User: The target is a TlpA family protein disulfide reductase from a candidate division KSB1 bacterium, possibly just one domain: MNKMKKLIFILFALSTSIYAQDVNSKAPVFTGKTMDGKAFNLAEYKGKVVLLDFWASWCGPCKKEFPFLMGLQEKTKSQPFHVVTINVDTEASKMMGFLKEQPRKPNFPVVVDPEGKLPEKYKVEGMPTTVLIDQNGVIRFRHTGFVESDKAKFIQEIKTLLKQGQLTE
The starting design is a 77-residue minibinder: EDPRAVAQRYYFRGRRYLKGSLSRAERRELARILERLMERSAEGYGYVRRALGRLERASPAGRRRIAREIRRRHRRQ

A model of the two together, with the target as the first chain:
């Protein structure tokens, strides 16, 4: 490996470390409003595992991810685990159009953030962005993009966090 | 690299760095236009990447001028 290839690899590795710097840090707490007009407060999920997902109507992979999230929430409804999503569309009609194309209504909160404040707090740079937050409110896993092979990864990560909570009891 | 992923990265970075140059209302209107462009086509993603590249390189005053240009262009279209 010549010096230039080593330098490019080092720069790439540093770049990926910057993207992951919020892992093992406290998730920013926030309040907001769901699409149904209900108050939402992330702090109320302390003690539970949270999959926090950022999505938009203009995001192609989000269309594939959304049915998976609904199924995940259904299969885990008896576990201390919750899917929470943040929609970032500036136009609510675009969000609603996306949801109408889904086979059923969301079974998890959809927090609306048309001002884009939450993507900034969570350093979102692509869609979808998913963070897994443990029982202590600490971000333990972060993903950008969504492909089929990510489904098994999400399930394993959730199981890992749920086991950790059982062990501390 | 996926042109859509590149355009999205420019979009989110622009939401952060434009705070020093554009008002909240200006940023939201720009975001609305850029989101509609990204929804439409690969051509829209290309435009978004190029427009935000121009905005990133510009002075604060230049950013206000470029944002007005984008809004005028897409009100007519």
């Amino acid at each position: 490996m010549n010096k230039m290839k080593k330098l490019i690899f080092i720069l790439f590795a540093l770049s990926t470390s910057i993207y992951a710097q919020d892992v093992n840090s406290k998730a920013p707490v926030f309040t907001g409003k769901t699409m149904d007009g209900k108050a939402f407060n992330l702090a109320e999920y302390k003690g539970k595992v949270v999959l926090l997902d950022f999505w938009a109507s203009w995001c192609g992979p989000c269309k594939k991810e959304f049915p998976f999230l609904m199924g995940l929430q259904e299969k885990t409804k008896s576990q201390p685990f919750h899917v929470v999503t943040i929609n970032v569309d500036t136009e609510a009609s675009k969000m609603m159009g996306f949801l109408k194309e889904q086979p059923r209504k969301p079974n998890f909160p959809v927090v609306v953030d048309p001002e884009g404040k939450l993507p900034e707090k969570y350093k979102v740079e692509g869609m979808p962005t998913t963070v897994l937050i443990d029982q202590n409110g600490v971000i333990r896993f972060r993903h950008t993009g969504f492909v089929e092979s990510d489904k098994a990864k999400f399930i394993q990560e959730i199981k890992t966090l749920l086991k950790q909570g059982q062990l501390t009891e | 690299e996926d042109p859509r992923a590149v355009a999205q990265r420019y979009y989110f970075r622009g939401r952060r760095y434009l705070k020093g140059s554009l008002s909240r209302a200006e940023r939201r209107e720009l975001a609305r236009i850029l989101e509609r462009l990204m929804e439409r086509s690969a051509e829209g993603y290309g435009y978004v990447r190029r427009a935000l590249g121009r905005l990133e390189r510009a002075s604060p005053a230049g950013r206000r001028r470029i944002a007005r240009e984008i809004r005028r262009r897409h009100r007519r279209q």
Where do they meet?

Model: The binder's first two helices face target loops carrying Trp58, Thr90, Glu91, Glu115 and Glu125 to Met127, along with helical residues such as Lys94 and Glu120. All structures and binding effects here are computed, not measured.

User: In the model, does R15K+R16H+R28Y+R36K tighten or loosen the complex?

Model: It loosens the modelled complex greatly, leaving no reliable arrangement. In the starting design, these four arginines reach the target's Glu115, Glu120, Glu125 and Glu91. Histidine and tyrosine probably replace salt bridges poorly, but no single substitution can be blamed.

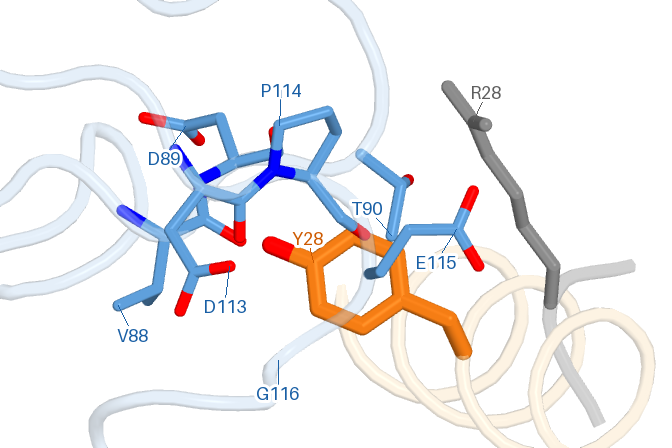
R28Y overlaid on the earlier pose near target Thr90, Pro114 and Glu115, with the old side chain gray, the new orange and target residues blue. The close-ups each come from a single predicted structure, whose polar contacts are dashed; only those that persist from model to model count as bonds in the text.

User: What consequence does A7L+S41G+Y45W+E56R have for binding?

Model: Predicted binding becomes much weaker, and the binder's placement is uncertain. Of these positions, only Tyr45 has a consistent contact, a hydrogen bond to the backbone of target Trp58. Losing its hydroxyl may matter, though the other substitutions could disturb the binder's fold.

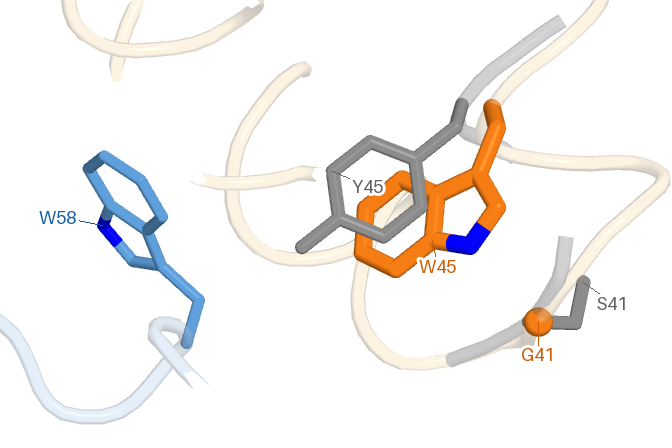
Y45W and S41G overlaid on the earlier pose, with target Trp58.

User: Does Q8M+M38F+E39A+S41G bind more tightly than the starting design?

Model: Yes, it is predicted to, and it becomes the current lead. In helix 1, Met8 gives up glutamine's hydrogen bond to the target's Met127 backbone but nestles against Trp58, Cys59, Gly126 and Met127. In helix 2, Phe38 keeps methionine's contact with Trp58, while Ala39 loses the salt bridge to target Lys94. Gly41 stays off the interface, and binder Arg4 now meets target Pro61. Better nonpolar packing may explain the gain, but the credit is shared.

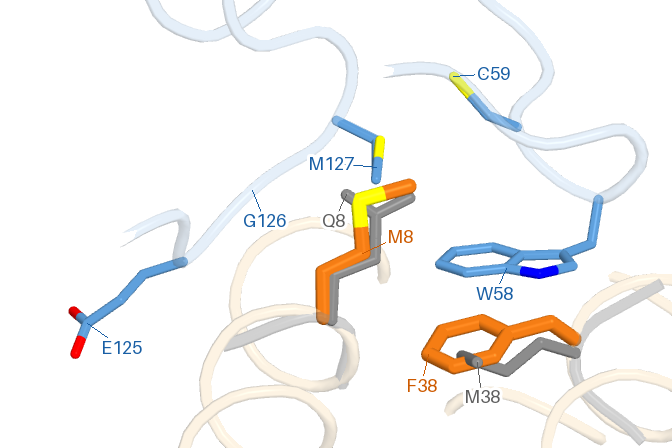
Q8M and M38F beside target Trp58, Cys59, Gly126 and Met127.

User: Weaker or stronger: the binder with H74Y?

Model: Weaker, by prediction. Neither histidine nor tyrosine at this loop position makes lasting contact with the target. Binder Phe12 loses touch with target Trp58, but the contacts don't explain why.

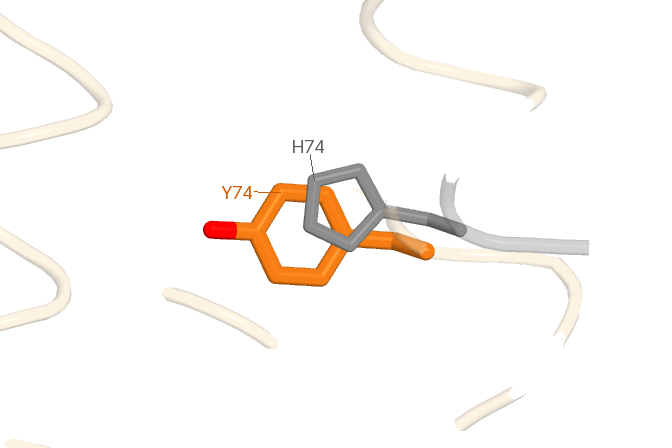
H74Y, with no target residue close enough to draw.

User: Does R16Q+R24K+E35Q+F38E tighten or loosen the complex?

Model: It loosens it sharply in the model, which finds no dependable fit. In the current lead, Arg16 and Arg24 pair with target Glu125 and Glu115, Glu35 hydrogen-bonds to target Thr90, and Phe38 rests against target Trp58. Removing Arg16's charge and putting an acid beside the tryptophan ring are both plausible costs.

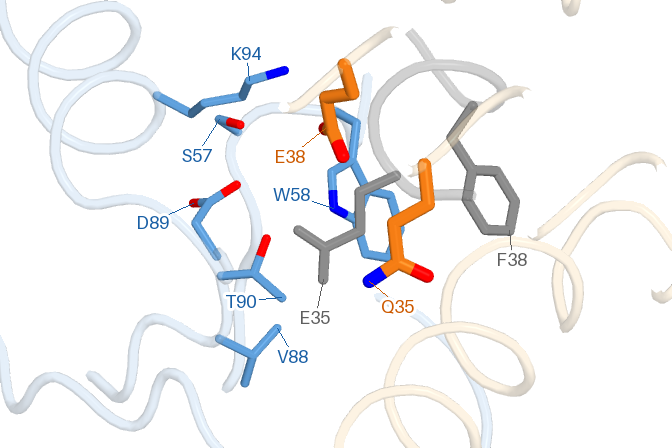
E35Q and F38E near target Trp58, Asp89 and Thr90.

User: What does F38W do to binding?

Model: Computed binding becomes far weaker, with no trustworthy placement. Methionine and phenylalanine both fit here against target Trp58, so the larger double ring may be too bulky.

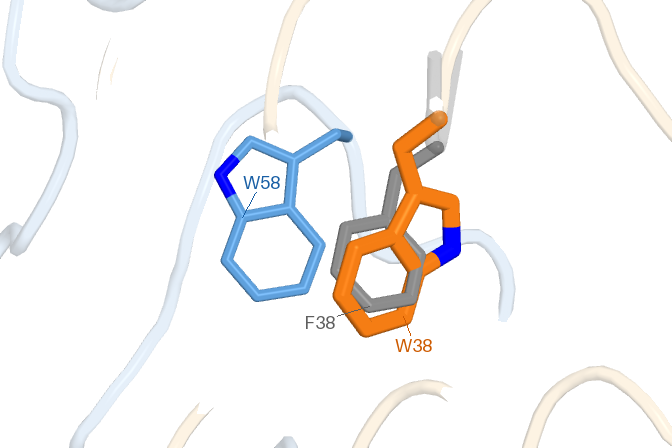
F38W beside target Trp58.

User: Does R13K+R15Q+R32Y+A39I bind more tightly than the current lead?

Model: No, predicted binding is much weaker and the geometry is unresolved. In the current lead, Arg13 pairs with target Glu125, Arg15 hydrogen-bonds to the target's Glu115 backbone, Arg32 lies against target Glu91, and Ala39 grazes target Trp58. Shedding positive charge beside so many acids may hurt.

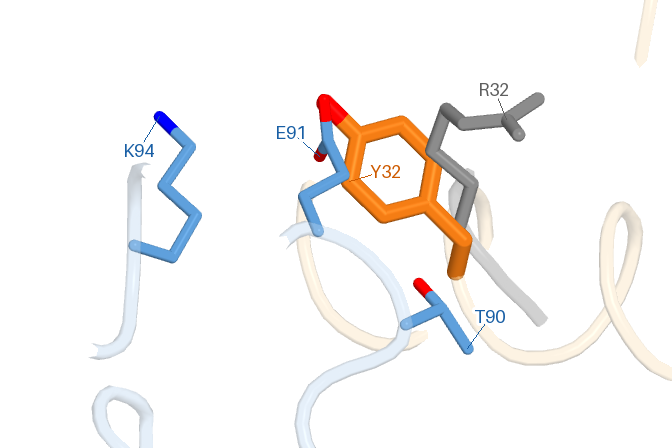
R32Y overlaid on the earlier pose near target Thr90, Glu91 and Lys94.

User: Weaker or stronger with R15S?

Model: Much weaker in the model, with no settled complex. Serine is probably too short to reach the target's Glu115 backbone as Arg15 does. This isolates a position that also changes, to lysine or glutamine, in two unfavorable combinations.

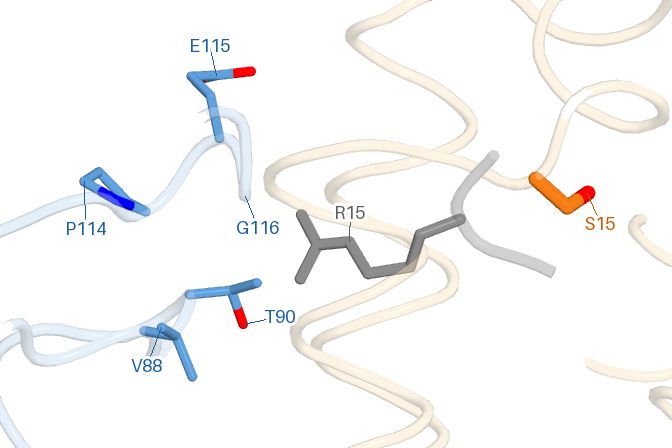
R15S overlaid on the earlier pose near target Pro114, Glu115 and Gly116.

User: Does Y11L+R13E+K19E+E35K tighten or loosen the complex?

Model: It is expected to loosen it greatly, and no clear binding mode emerges. Binder Arg13 and Lys19 form salt bridges with target Glu125 and Glu120, so glutamates there would likely be repelled. The variant also replaces Tyr11 and Glu35, both neighbors of target Trp58.

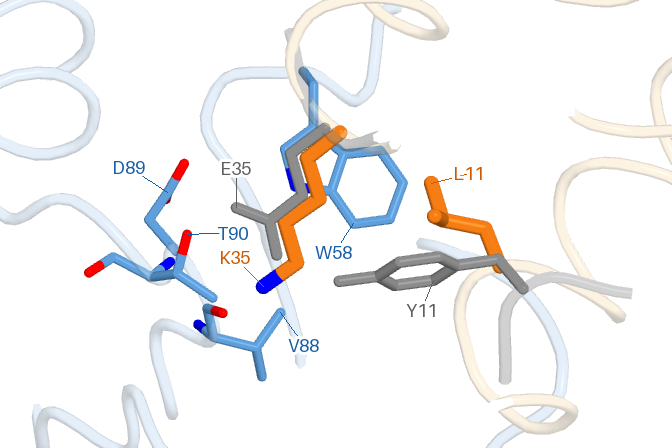
E35K and Y11L overlaid on the earlier pose near target Trp58, Asp89 and Thr90.

User: How does R16I+R24M+F38Y+A39F affect binding?

Model: Predicted binding falls steeply, leaving the orientation in doubt. Nonpolar replacements for Arg16 and Arg24 cannot keep their salt bridges to target Glu125 and Glu115. Tyr38 and Phe39 also add bulk near target Trp58, which may crowd it.

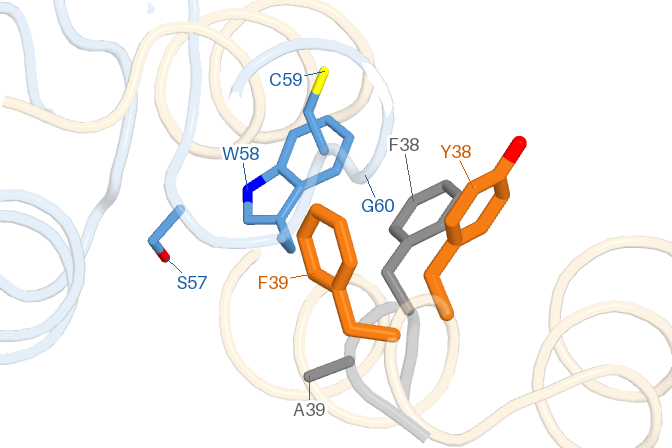
F38Y and A39F overlaid on the earlier pose near target Ser57, Trp58 and Cys59.

User: Does R13Y bind more tightly than the current lead?

Model: No, computed binding is far weaker, without a credible docking position. Binder Arg13 offers a positive charge to target Glu125, and neutral tyrosine presumably cannot stand in for it.

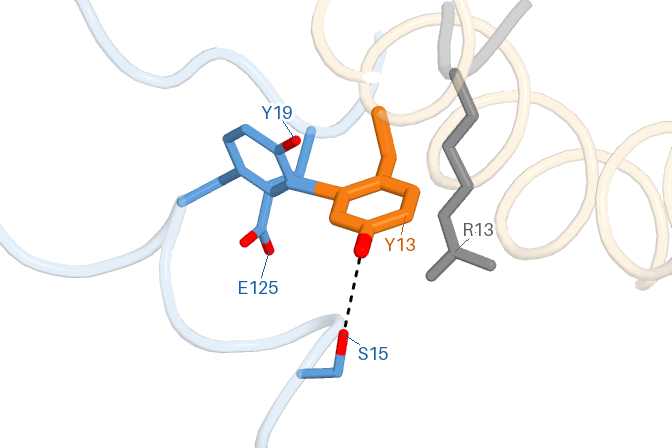
R13Y with target Ser15, Tyr19 and Glu125.

User: Weaker or stronger with Y11M?

Model: Far weaker by prediction, and the complex is poorly defined. In helix 1, Tyr11 leans on target Trp58. Methionine is nonpolar but flexible and ringless, which suggests that aromatic shape matters here.

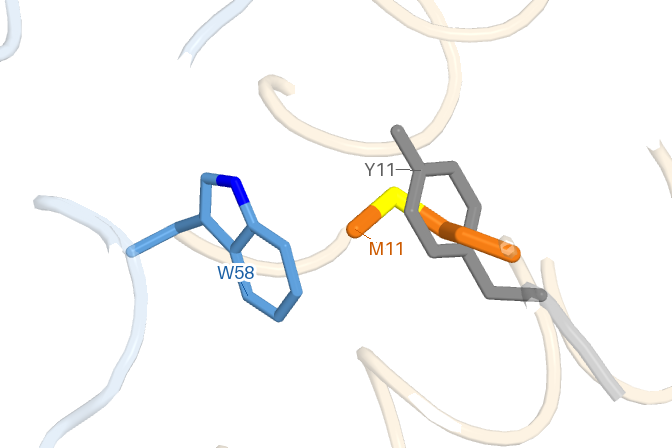
Y11M overlaid on the earlier pose beside target Trp58.

User: Does M8V+R9Q+F12N+F38V tighten or loosen the complex?

Model: It loosens the modelled complex drastically, leaving no convincing fit. Binder Phe12 touches target Trp58, Pro119 and Val124 through Met127, a patch that small, polar asparagine probably fills poorly. The valines also shorten two other partners of Trp58. Binder Arg9 hydrogen-bonds to target Glu125 backbone to backbone, which glutamine could in principle preserve.

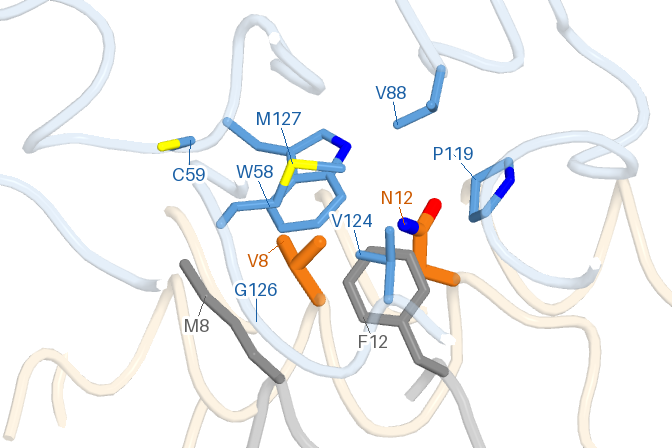
F12N and M8V overlaid on the earlier pose near target Trp58, Pro119, Val124 and Met127.

User: What consequence does M8Q+Y11A+R15Q+R16F have?

Model: Binding is predicted to become much weaker, with the placement undetermined. Gln8 restores the starting residue, but the other substitutions remove Tyr11's ring from target Trp58 and the arginines that reach target Glu115 and Glu125. Several losses probably add up.

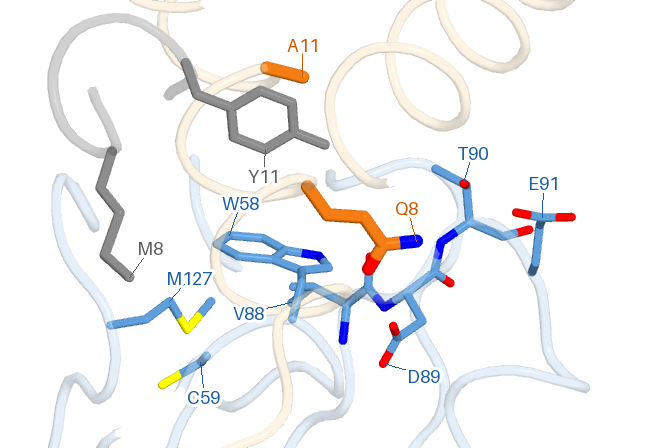
M8Q and Y11A overlaid on the earlier pose near target Trp58, Cys59 and Met127.

User: Does R4E bind more tightly than the current lead?

Model: Yes, much more tightly by prediction, and it becomes the current lead. Early in helix 1, Arg4 rests against target Pro61, whereas Glu4 hydrogen-bonds to the backbone of target Gly60. That glycine sits at the start of a helix, where exposed backbone NH groups often welcome a negative charge, so this may explain the gain.

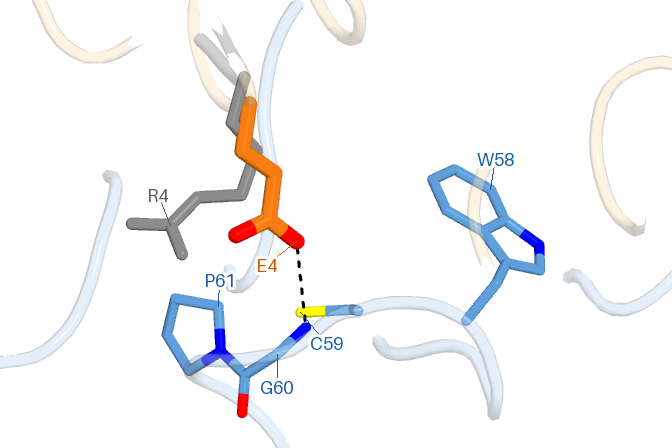
R4E beside target Cys59, Gly60 and Pro61.

User: Weaker or stronger with E4T+R15W+R16W+R24N?

Model: Much weaker in the model, which cannot place the binder reliably. Threonine may fall short of target Gly60, and bulky tryptophans replace the arginines that reach the target's Glu115 backbone and Glu125. Binder Arg24 now only brushes Glu115, making it a less likely cause.

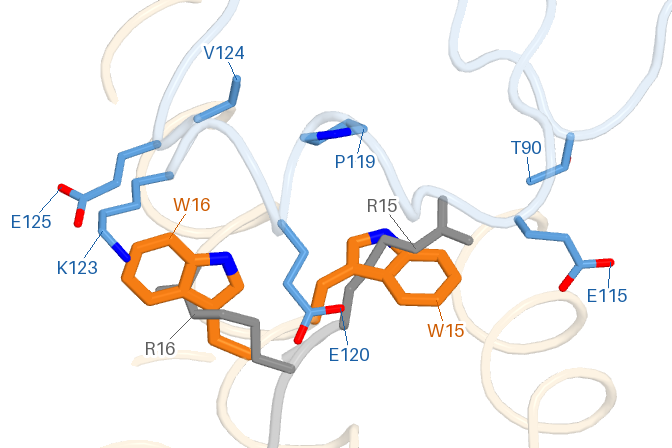
R16W and R15W near target Glu115, Glu120 and Glu125.

User: Does E4L+R9V+R28M+R36Q tighten or loosen the complex?

Model: It loosens it greatly by prediction, although the binder still has a defined position. Leu4 loses the hydrogen bond to target Gly60. Met28 lies against target Thr90, Pro114 and Glu115 without arginine's salt bridge, and Gln36 forfeits the bridge to target Glu91. Val9 keeps the backbone bond to target Glu125, which Arg13 now touches. Added packing apparently does not make up for the lost polar bonds.

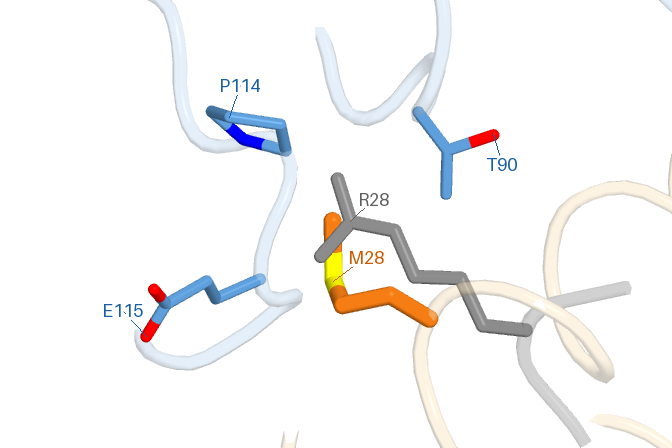
R28M beside target Thr90, Pro114 and Glu115.

User: What does E35L do to binding?

Model: Predicted binding becomes far weaker, with no assured arrangement. In helix 2, Glu35 lies against target Trp58 and hydrogen-bonds to both the side chain and backbone of target Thr90. Leucine cannot make those bonds, which seem to outweigh any repulsion between Glu35 and target Asp89.

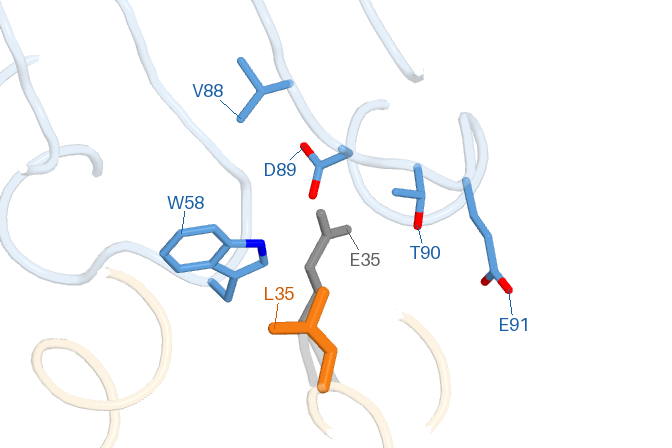
E35L near target Trp58, Asp89 and Thr90.

User: Which design comes out best overall?

Model: The one carrying R4E+Q8M+M38F+E39A+S41G, with a confidently modelled interface and much stronger predicted binding than the start: EDPEAVAMRYYFRGRRYLKGSLSRAERRELARILERLFARGAEGYGYVRRALGRLERASPAGRRRIAREIRRRHRRQ

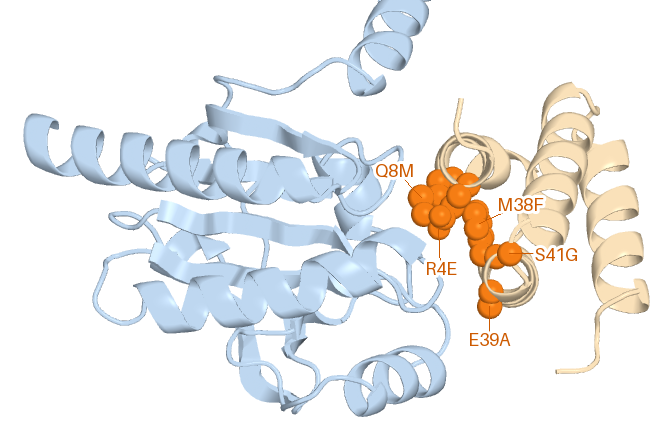
The final complex, with the target pale blue, the binder pale orange and side chains that differ from the start as orange spheres.

User: What does this target want from a binder?

Model: The predictions favor a close-fitting cluster around target Trp58, made of binder Met8, Tyr11, Phe12 and Phe38. Single substitutions support tyrosine over methionine at 11 and phenylalanine over tryptophan at 38. The evidence for Met8 and Phe12 comes from contacts and combinations.

Around that cluster, they favor specific hydrogen bonds: Glu4 to the target's Gly60 backbone, Arg15 to its Glu115 backbone, and Glu35 to its Thr90. Binder Arg16, Lys19, Arg28 and Arg36 supply positive partners for target Glu125, Glu120, Glu115 and Glu91, respectively, though none is tested alone. Arg13 also looks worth keeping, even though its salt bridge is absent from the final model.

The predictions argue against shortening position 15, making position 35 nonpolar, crowding Trp58, or removing positive charges that face the target's glutamates.